A phenylalanine sits on the first helix of our target, riboflavin kinase from a Candidatus Bathyarchaeota archaeon, and both helices of a 64-residue minibinder close around its ring.

Here is the target: MLKPYLFFTLLKIAEALIEVNKQEVPSSFLIKKFNIPQQTFSRHLKELKKLGLVETIKISKGEAVKVTIKGYKELALIQALLEKTLKIQPSEIKLEGKVFTGLGEGAYYISQPGYKKQFIEKLGFNPYPGTLNVKIEECYLKKVFLLKCYPSIVIEGFSNGKRSFGSVNCYKALLENKIEGAVISALRSHYGDDVLEIIAPVNLRETLKLKDGDKLSFIVFPTH

And here is the starting binder: STGLTNAEAIAVLQSLLDYAQDALRDTESAPDADSEKGQAQARWLRRNIFLFEEGVEGYKEAMQ

Predicted structure:
Amino acid sequence: MLKPYLFFTLLKIAEALIEVNKQEVPSSFLIKKFNIPQQTFSRHLKELKKLGLVETIKISKGEAVKVTIKGYKELALIQALLEKTLKIQPSEIKLEGKVFTGLGEGAYYISQPGYKKQFIEKLGFNPYPGTLNVKIEECYLKKVFLLKCYPSIVIEGFSNGKRSFGSVNCYKALLENKIEGAVISALRSHYGDDVLEIIAPVNLRETLKLKDGDKLSFIVFPTH
Amino acid sequence: STGLTNAEAIAVLQSLLDYAQDALRDTESAPDADSEKGQAQARWLRRNIFLFEEGVEGYKEAMQ
């Protein structure tokens, strides 16, 4: 098994190659991007080359680095371990958060005819036109990131001839142990990674008597 | 399939997790910890720590 310090240097090289969308990346770019001491990087690079995990290519200002097939095999082992773990799905994930008022655009997007048939077919209900915004409590954030690693129910995007509507990623949910609904993985980065939007066949604020700042407890089902 | 037992997978992921946690401690203790580069390095390490923590936990649960 590859030593951890070599694995993480290899991972940094691979991430940089994706970012620049090229087959090689200058060593100077890696040192600057990851704030790596030059002597440390040179030692790691020498060891990775000796193991056949990377190659270097001479360029006008030093060297560029390329990951070999053997190098990608080392990265793929760890990816496979993580993928296996993410596919060991819990049956339920309990979450809590505080309700807040968002931008008010949820009703328009959720009510679109291009989504309606798919909501009914894939989730089993016709959503009330609106979303409930929930800022997840800090102690549950790890579970939110875990949820997002599991395959979602995908509501396919469409065009109505005038504009395009994106795909919607959903997870079935049970709200306050009473109302069946779904969590929407944030379609927009505007709210940040700690916000979930919830849809249900009823008006959740009225049914559950929720005001801004109130806590909502719910269970999300990552298995589908 | 990786060909690893759950115990072997835990050992691999734990080794990576331990290294990343030590590296984060060093990053946060460095004189440049509050710089943009120091903060970016800490964020990168925290993302990896999260993935490896979840990996270790998942394999431990599978051993139940």

That ring is the target's Phe8, and against it lie the binder's Leu16, Tyr19 and Ala20 from the first helix, and Trp44, Asn48 and Phe52 from the second. The target's greasy surface continues across Ile78, Leu81 and Leu82, with lysines around the rim.

In each round, a script makes swaps in the current lead. Nothing here is measured in a lab: the structures are predicted, and every outcome is a computer model's judgment of the interface.

We begin with Q41H+F50N, both on the binder's second helix. The complex is predicted to hold far less tightly than the starting one. Binder Gln41 only grazes the target's Phe34 and Asn35, while Phe50 rests against its Lys142, Phe145 and Leu146. The variant cannot be placed reliably. Losing that aromatic packing is a plausible cause, but the swaps aren't tested separately.

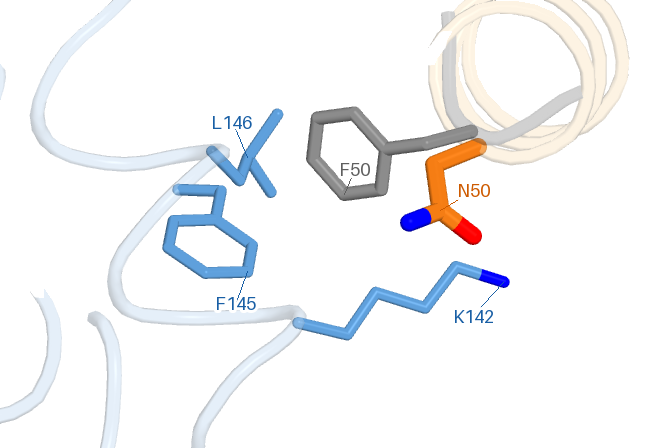
F50N is overlaid on the earlier pose, with the old side chain gray, the new one orange, and target Lys142, Phe145 and Leu146 blue. Only one of the repeated predictions is pictured each time, with dashes for its possible hydrogen bonds; the discussion ignores those that don't recur across predictions.

Round two is Q41E+G55A, on the same helix. So, variant versus current lead: the variant is predicted to bind tighter. Binder Glu41 forms a salt bridge with target Lys12. Binder Ala55 puts a methyl group against target Leu82, which glycine hardly reaches, and alanine generally suits a helix better. Elsewhere, the binder's Ser1 and Lys37 gain hydrogen bonds to the target's backbone. Either swap could be responsible, and both carry forward.

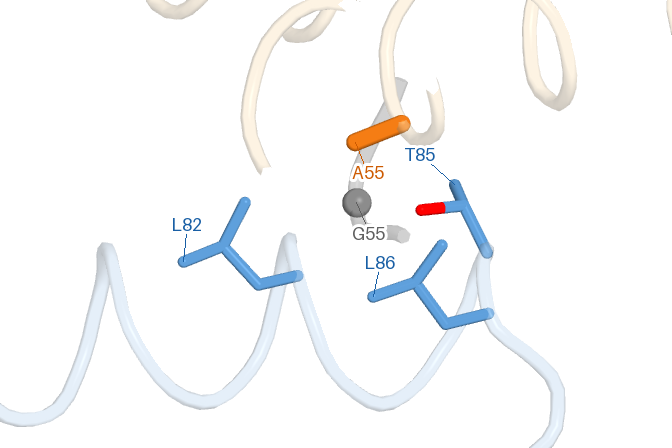
G55A appears beside the target's Leu82, Thr85 and Leu86.

With W44R+Y59F installed in round three, we get what is expected to be a far inferior binder. Binder Trp44 lies across the target's Phe8, Leu11, Lys12 and Glu15, hydrogen bonding to that glutamate. Arginine gives all this up and leans on target Phe34. At binder position 59, either ring touches target Leu81 and Thr85, so suspicion falls mainly on the lost tryptophan.

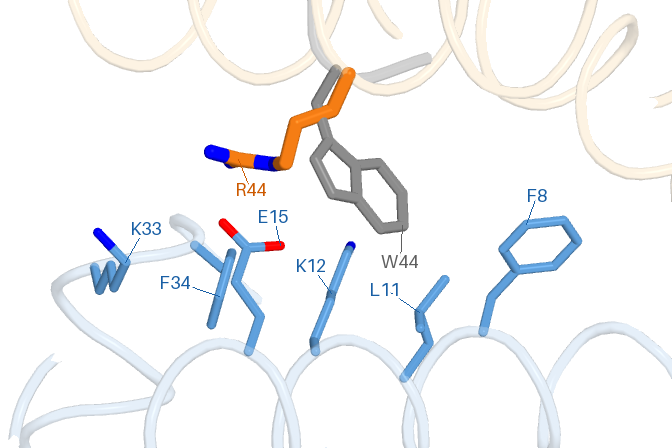
W44R is shown with target Phe8, Leu11, Lys12, Glu15 and Phe34.

Round four tries D32N, in the loop between the binder's helices. The modelled complex is tighter than the current lead's. Aspartate and asparagine both hydrogen bond to target Asn35. Meanwhile, binder Glu41 picks up contact with Asn35, and binder Glu54 loses touch with target Leu86. The swap removes a charge while keeping the shape, but the contacts don't clearly explain the gain. Asn32 joins the lead.

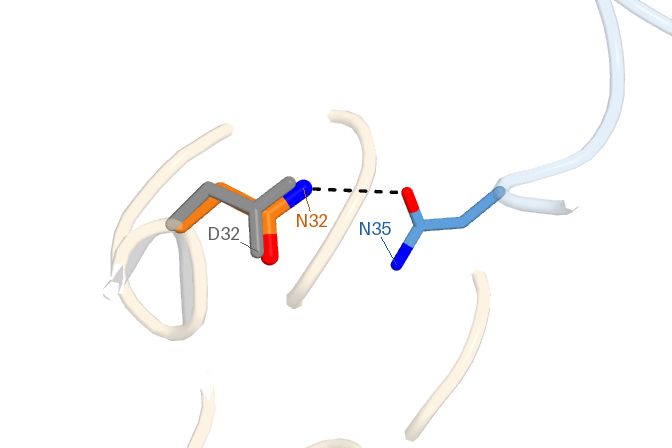
D32N sits by target Asn35, with the old binder overlaid on the new pose.

Round five sets L16W+A55H, one swap on each helix, against the current lead: predicted binding is far weaker. Binder Leu16 nestles among the target's Pro4, Phe7, Phe8 and Ile78, and in this lead binder Ala55 touches target Thr85. Both replacements are much bulkier, and no dependable pose emerges. Crowding at either position could explain that.

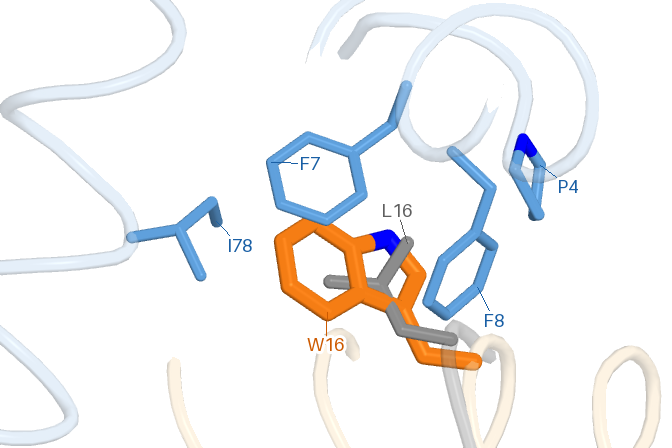
L16W is laid onto the earlier pose among target Pro4, Phe7, Phe8 and Ile78.

With E41Y+F52Y on the second helix, round six yields a much poorer predicted binder. Binder Glu41 loses the charge that pairs with target Lys12. Binder Phe52, surrounded by the target's Phe7, Phe8, Ile78 and Leu82, acquires a hydroxyl that may be costly to bury. The model finds no convincing arrangement, and we can't divide the blame.

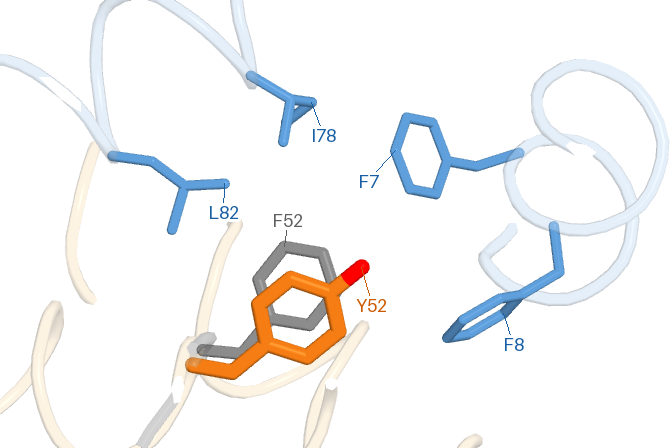
F52Y is seen with the target's Phe7, Phe8, Ile78 and Leu82.

Round seven is a single swap on the second helix, R47I. This complex is computed to hold less tightly than the current lead's. Binder Arg47 only brushes target Glu15, whereas isoleucine settles against target Cys149. So an added contact needn't mean an improvement. Perhaps arginine's charge or its ease in water matters here, but the contacts alone don't account for the loss.

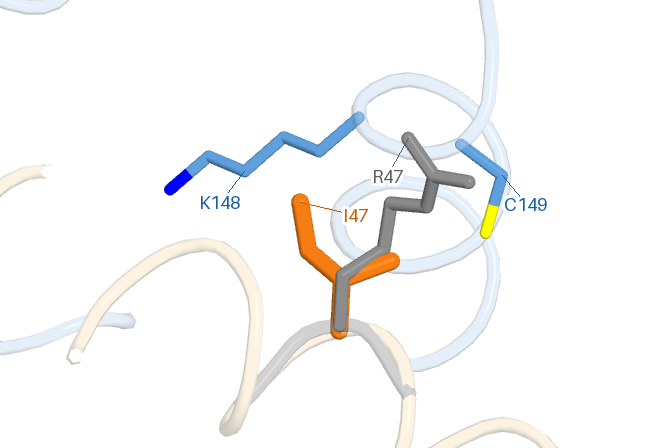
R47I appears near target Lys148 and Cys149, with the old binder laid onto the new pose.

Round eight brings L4Y, in the binder's opening loop. Variant versus current lead: they are predicted to bind about the same. Leucine touches target Leu81, and tyrosine reaches both Leu81 and Leu77. This edge position seems to have room for a ring without rewarding it, so Leu4 stays.

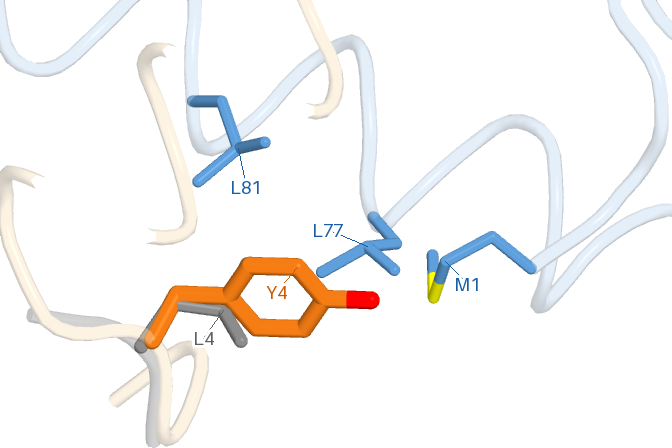
L4Y is drawn with target Met1, Leu77 and Leu81.

With F52R+E53R in round nine, the binder is expected to be far worse. These second-helix neighbors do different jobs: Phe52 fills the hydrophobic patch around target Phe8 and Ile78, and Glu53 makes a salt bridge with target Lys142. The variant has no trustworthy pose. In the old arrangement, one arginine would bury a charge and the other would face a like charge, and either could hurt.

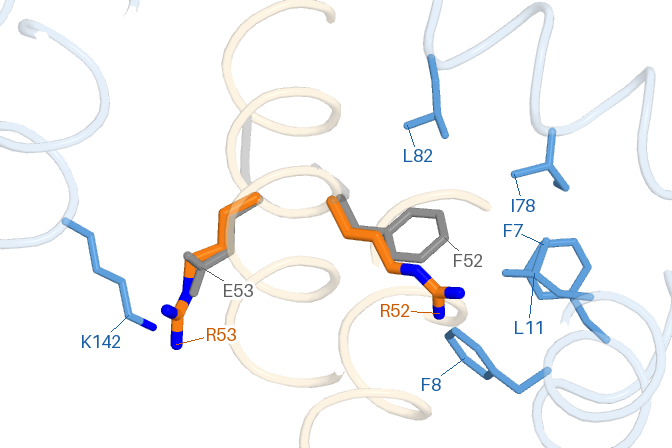
F52R+E53R is overlaid on the earlier pose beside target Phe7, Phe8, Ile78, Leu82 and Lys142.

Round ten pairs L4T+F52H. The predicted complex is far looser than the current lead's. Threonine offers less greasy surface where binder Leu4 meets target Leu81, and histidine brings a smaller, polar ring to the patch that binder Phe52 occupies. Again the placement is uncertain. These replacements for Phe52 all add polarity and all fare badly, though each comes with a second swap.

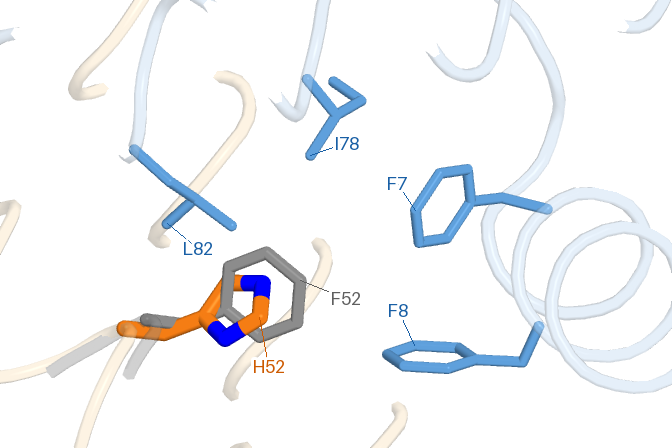
F52H is superimposed on the earlier pose with target Phe7, Phe8, Ile78 and Leu82.

Round eleven compares W44R+E61R with the current lead: the variant binds more weakly in the prediction. Binder position 61, late in the second helix, makes no lasting contact either way. Binder Arg44 again abandons the tryptophan's site for target Phe34, and the binder's Asn32 and Glu41 both let go of target Asn35. Seeing a loss with a different companion swap strengthens the case for Trp44.

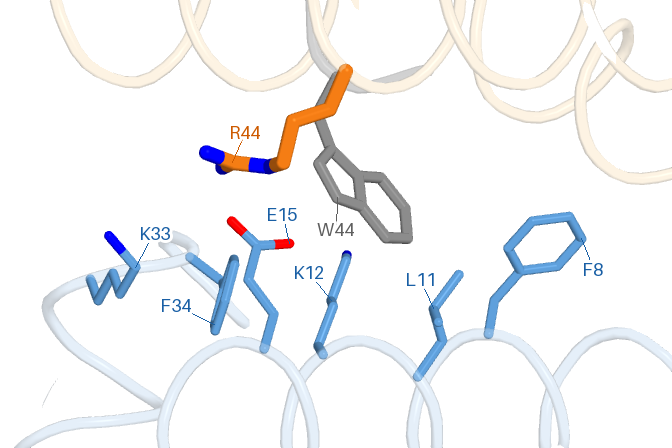
W44R is pictured among target Phe8, Leu11, Lys12, Glu15, Lys33 and Phe34.

Install V12W+W44E for round twelve, and the model predicts a far inferior binder. Val12, on the binder's first helix, touches target Met1, and tryptophan may be too large there. Glutamate at binder position 44 removes the broad ring and would put a negative charge near target Glu15. With no reliable pose, both explanations remain inferences.

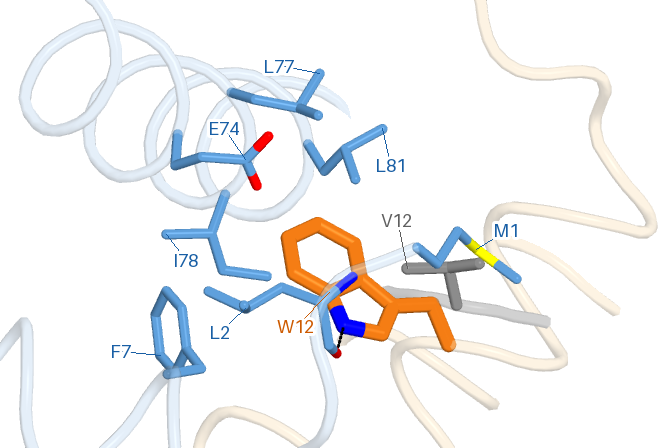
V12W is shown with target residues including Met1, Phe7, Leu77, Ile78 and Leu81.

Round thirteen makes N6D+V12I, both on the first helix. The complex is predicted to hold more tightly than the current lead's. Binder Asn6 scarcely reaches target Lys84, but aspartate forms a salt bridge with it. Binder Ile12 keeps valine's contact with target Met1, and binder Leu4 gains contact with target Leu77. The charge pair is an appealing explanation, though isoleucine may contribute. Both swaps carry forward.

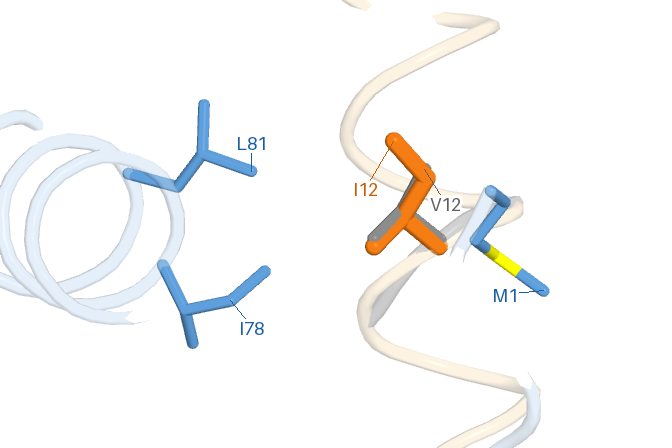
V12I appears with target Met1, Ile78 and Leu81, the old binder overlaid on the new pose.

Round fourteen puts E41N+A55E against that new lead: computed binding is far weaker. Neutral asparagine cannot replace binder Glu41's salt bridge to target Lys12. And where binder Ala55 fits against target Leu82, glutamate would press bulk and charge onto a hydrophobic side chain. The variant finds no settled position, and either swap might be why.

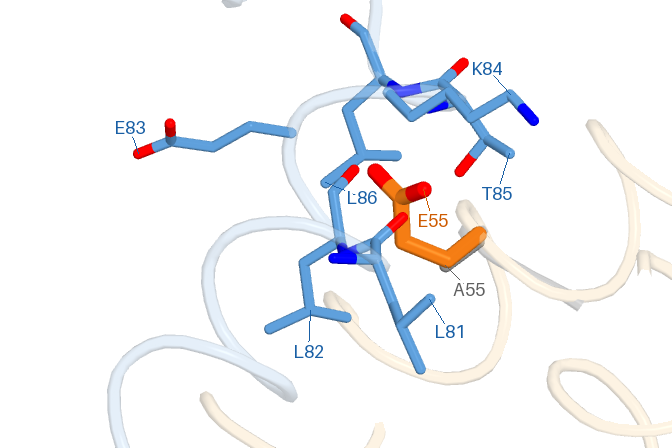
A55E is laid onto the earlier pose alongside the target's stretch from Leu81 to Leu86.

With E41D alone, round fifteen gives an inferior predicted binder. Aspartate keeps the charge but is one carbon shorter, and it hydrogen bonds to target Asn35 instead of pairing with target Lys12. Other contacts shift too: binder Trp44 gains some packing, while binder Asp6 loses its salt bridge and Asn32 its hydrogen bond. This single swap suggests that position 41 needs reach as well as charge.

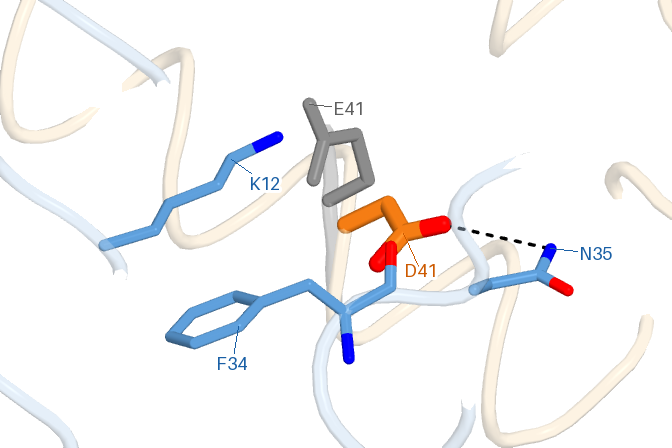
E41D is shown beside target Lys12, Phe34 and Asn35.

Round sixteen, D6N+N32D, restores two starting residues. The modelled complex holds less tightly than the current lead's. Binder Asn6 loses the pairing with target Lys84, while binder Asp32 still hydrogen bonds to target Asn35. That agrees with the earlier gains, and shows that keeping Ile12 is not enough to hold the lead's level, but it doesn't separate the two reversals.

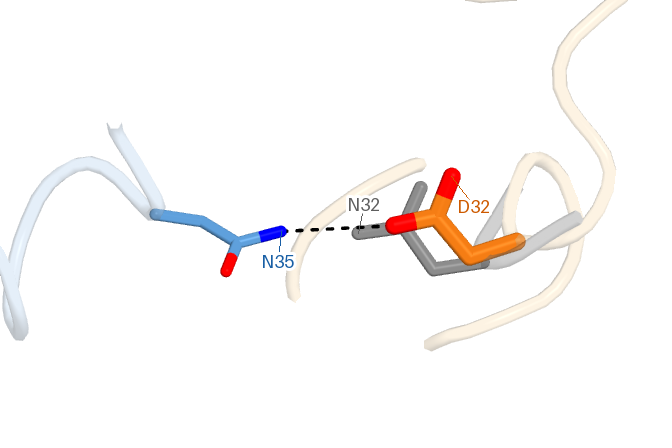
N32D is drawn next to target Asn35.

Round seventeen is Y19F+A55L. Against the current lead, the variant is predicted to bind far more weakly. Tyr19, on the binder's first helix, lies against the target's Pro4, Tyr5 and Phe8, and the swap removes only its hydroxyl. Leucine adds considerable bulk where binder Ala55 meets target Leu82. Crowding would fit the histidine and glutamate results there, but there's no credible pose to inspect, and the hydroxyl may matter too.

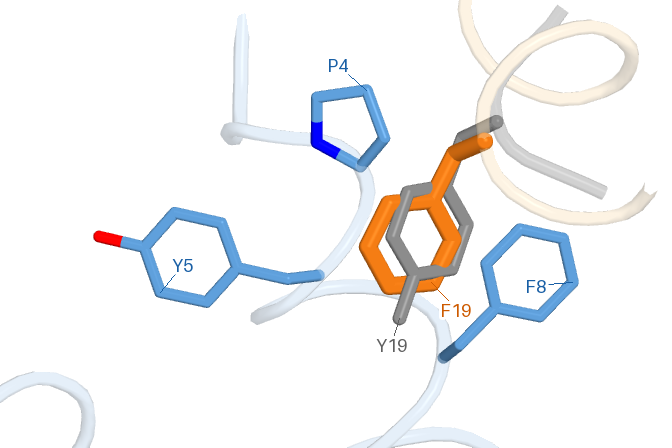
Y19F is overlaid on the earlier pose with target Pro4, Tyr5 and Phe8.

The best design overall is therefore the lead from round thirteen, carrying N6D+V12I+D32N+Q41E+G55A. It is predicted to bind far better than the start, and its interface is modelled with confidence.

Here is its sequence: STGLTDAEAIAILQSLLDYAQDALRDTESAPNADSEKGQAEARWLRRNIFLFEEAVEGYKEAMQ

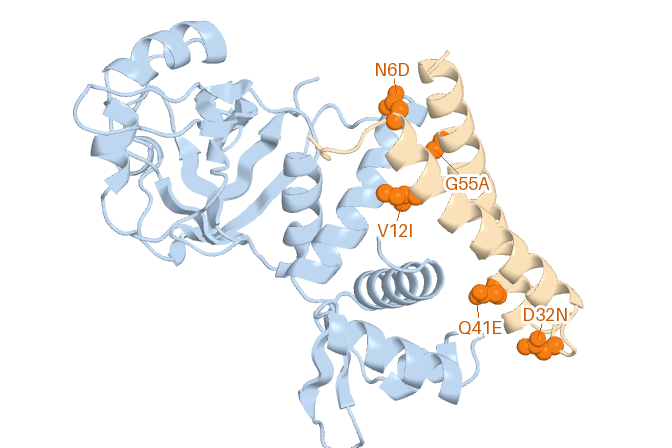
The whole final complex shows the target in pale blue and the binder in pale orange, with side chains that differ from the start as orange spheres.

So what does this target want? The predictions favor a hydrophobic center built around its Phe8, Ile78 and Leu82. On the binder, that means leucine at 16, tyrosine at 19, a nonpolar ring at 52, and tryptophan at 44, which combines broad packing with a hydrogen bond to target Glu15. They favor a small alanine at 55 and a modest branched side chain at 12, while position 4 accepts leucine or tyrosine.

Around that center, they favor acids that reach the target's lysines: binder Glu41 for Lys12, and binder Asp6 for Lys84. They also prefer neutral asparagine at binder position 32, and arginine over isoleucine at 47.

What they discourage in the binder is shortening Glu41, putting charge at 44 or polarity at 52, and adding large side chains at 12, 16 or 55. Apart from the first, those warnings rest on paired swaps, so hold them more loosely. The predictions favor keeping the center snug and greasy, and tuning charge and reach at the rim.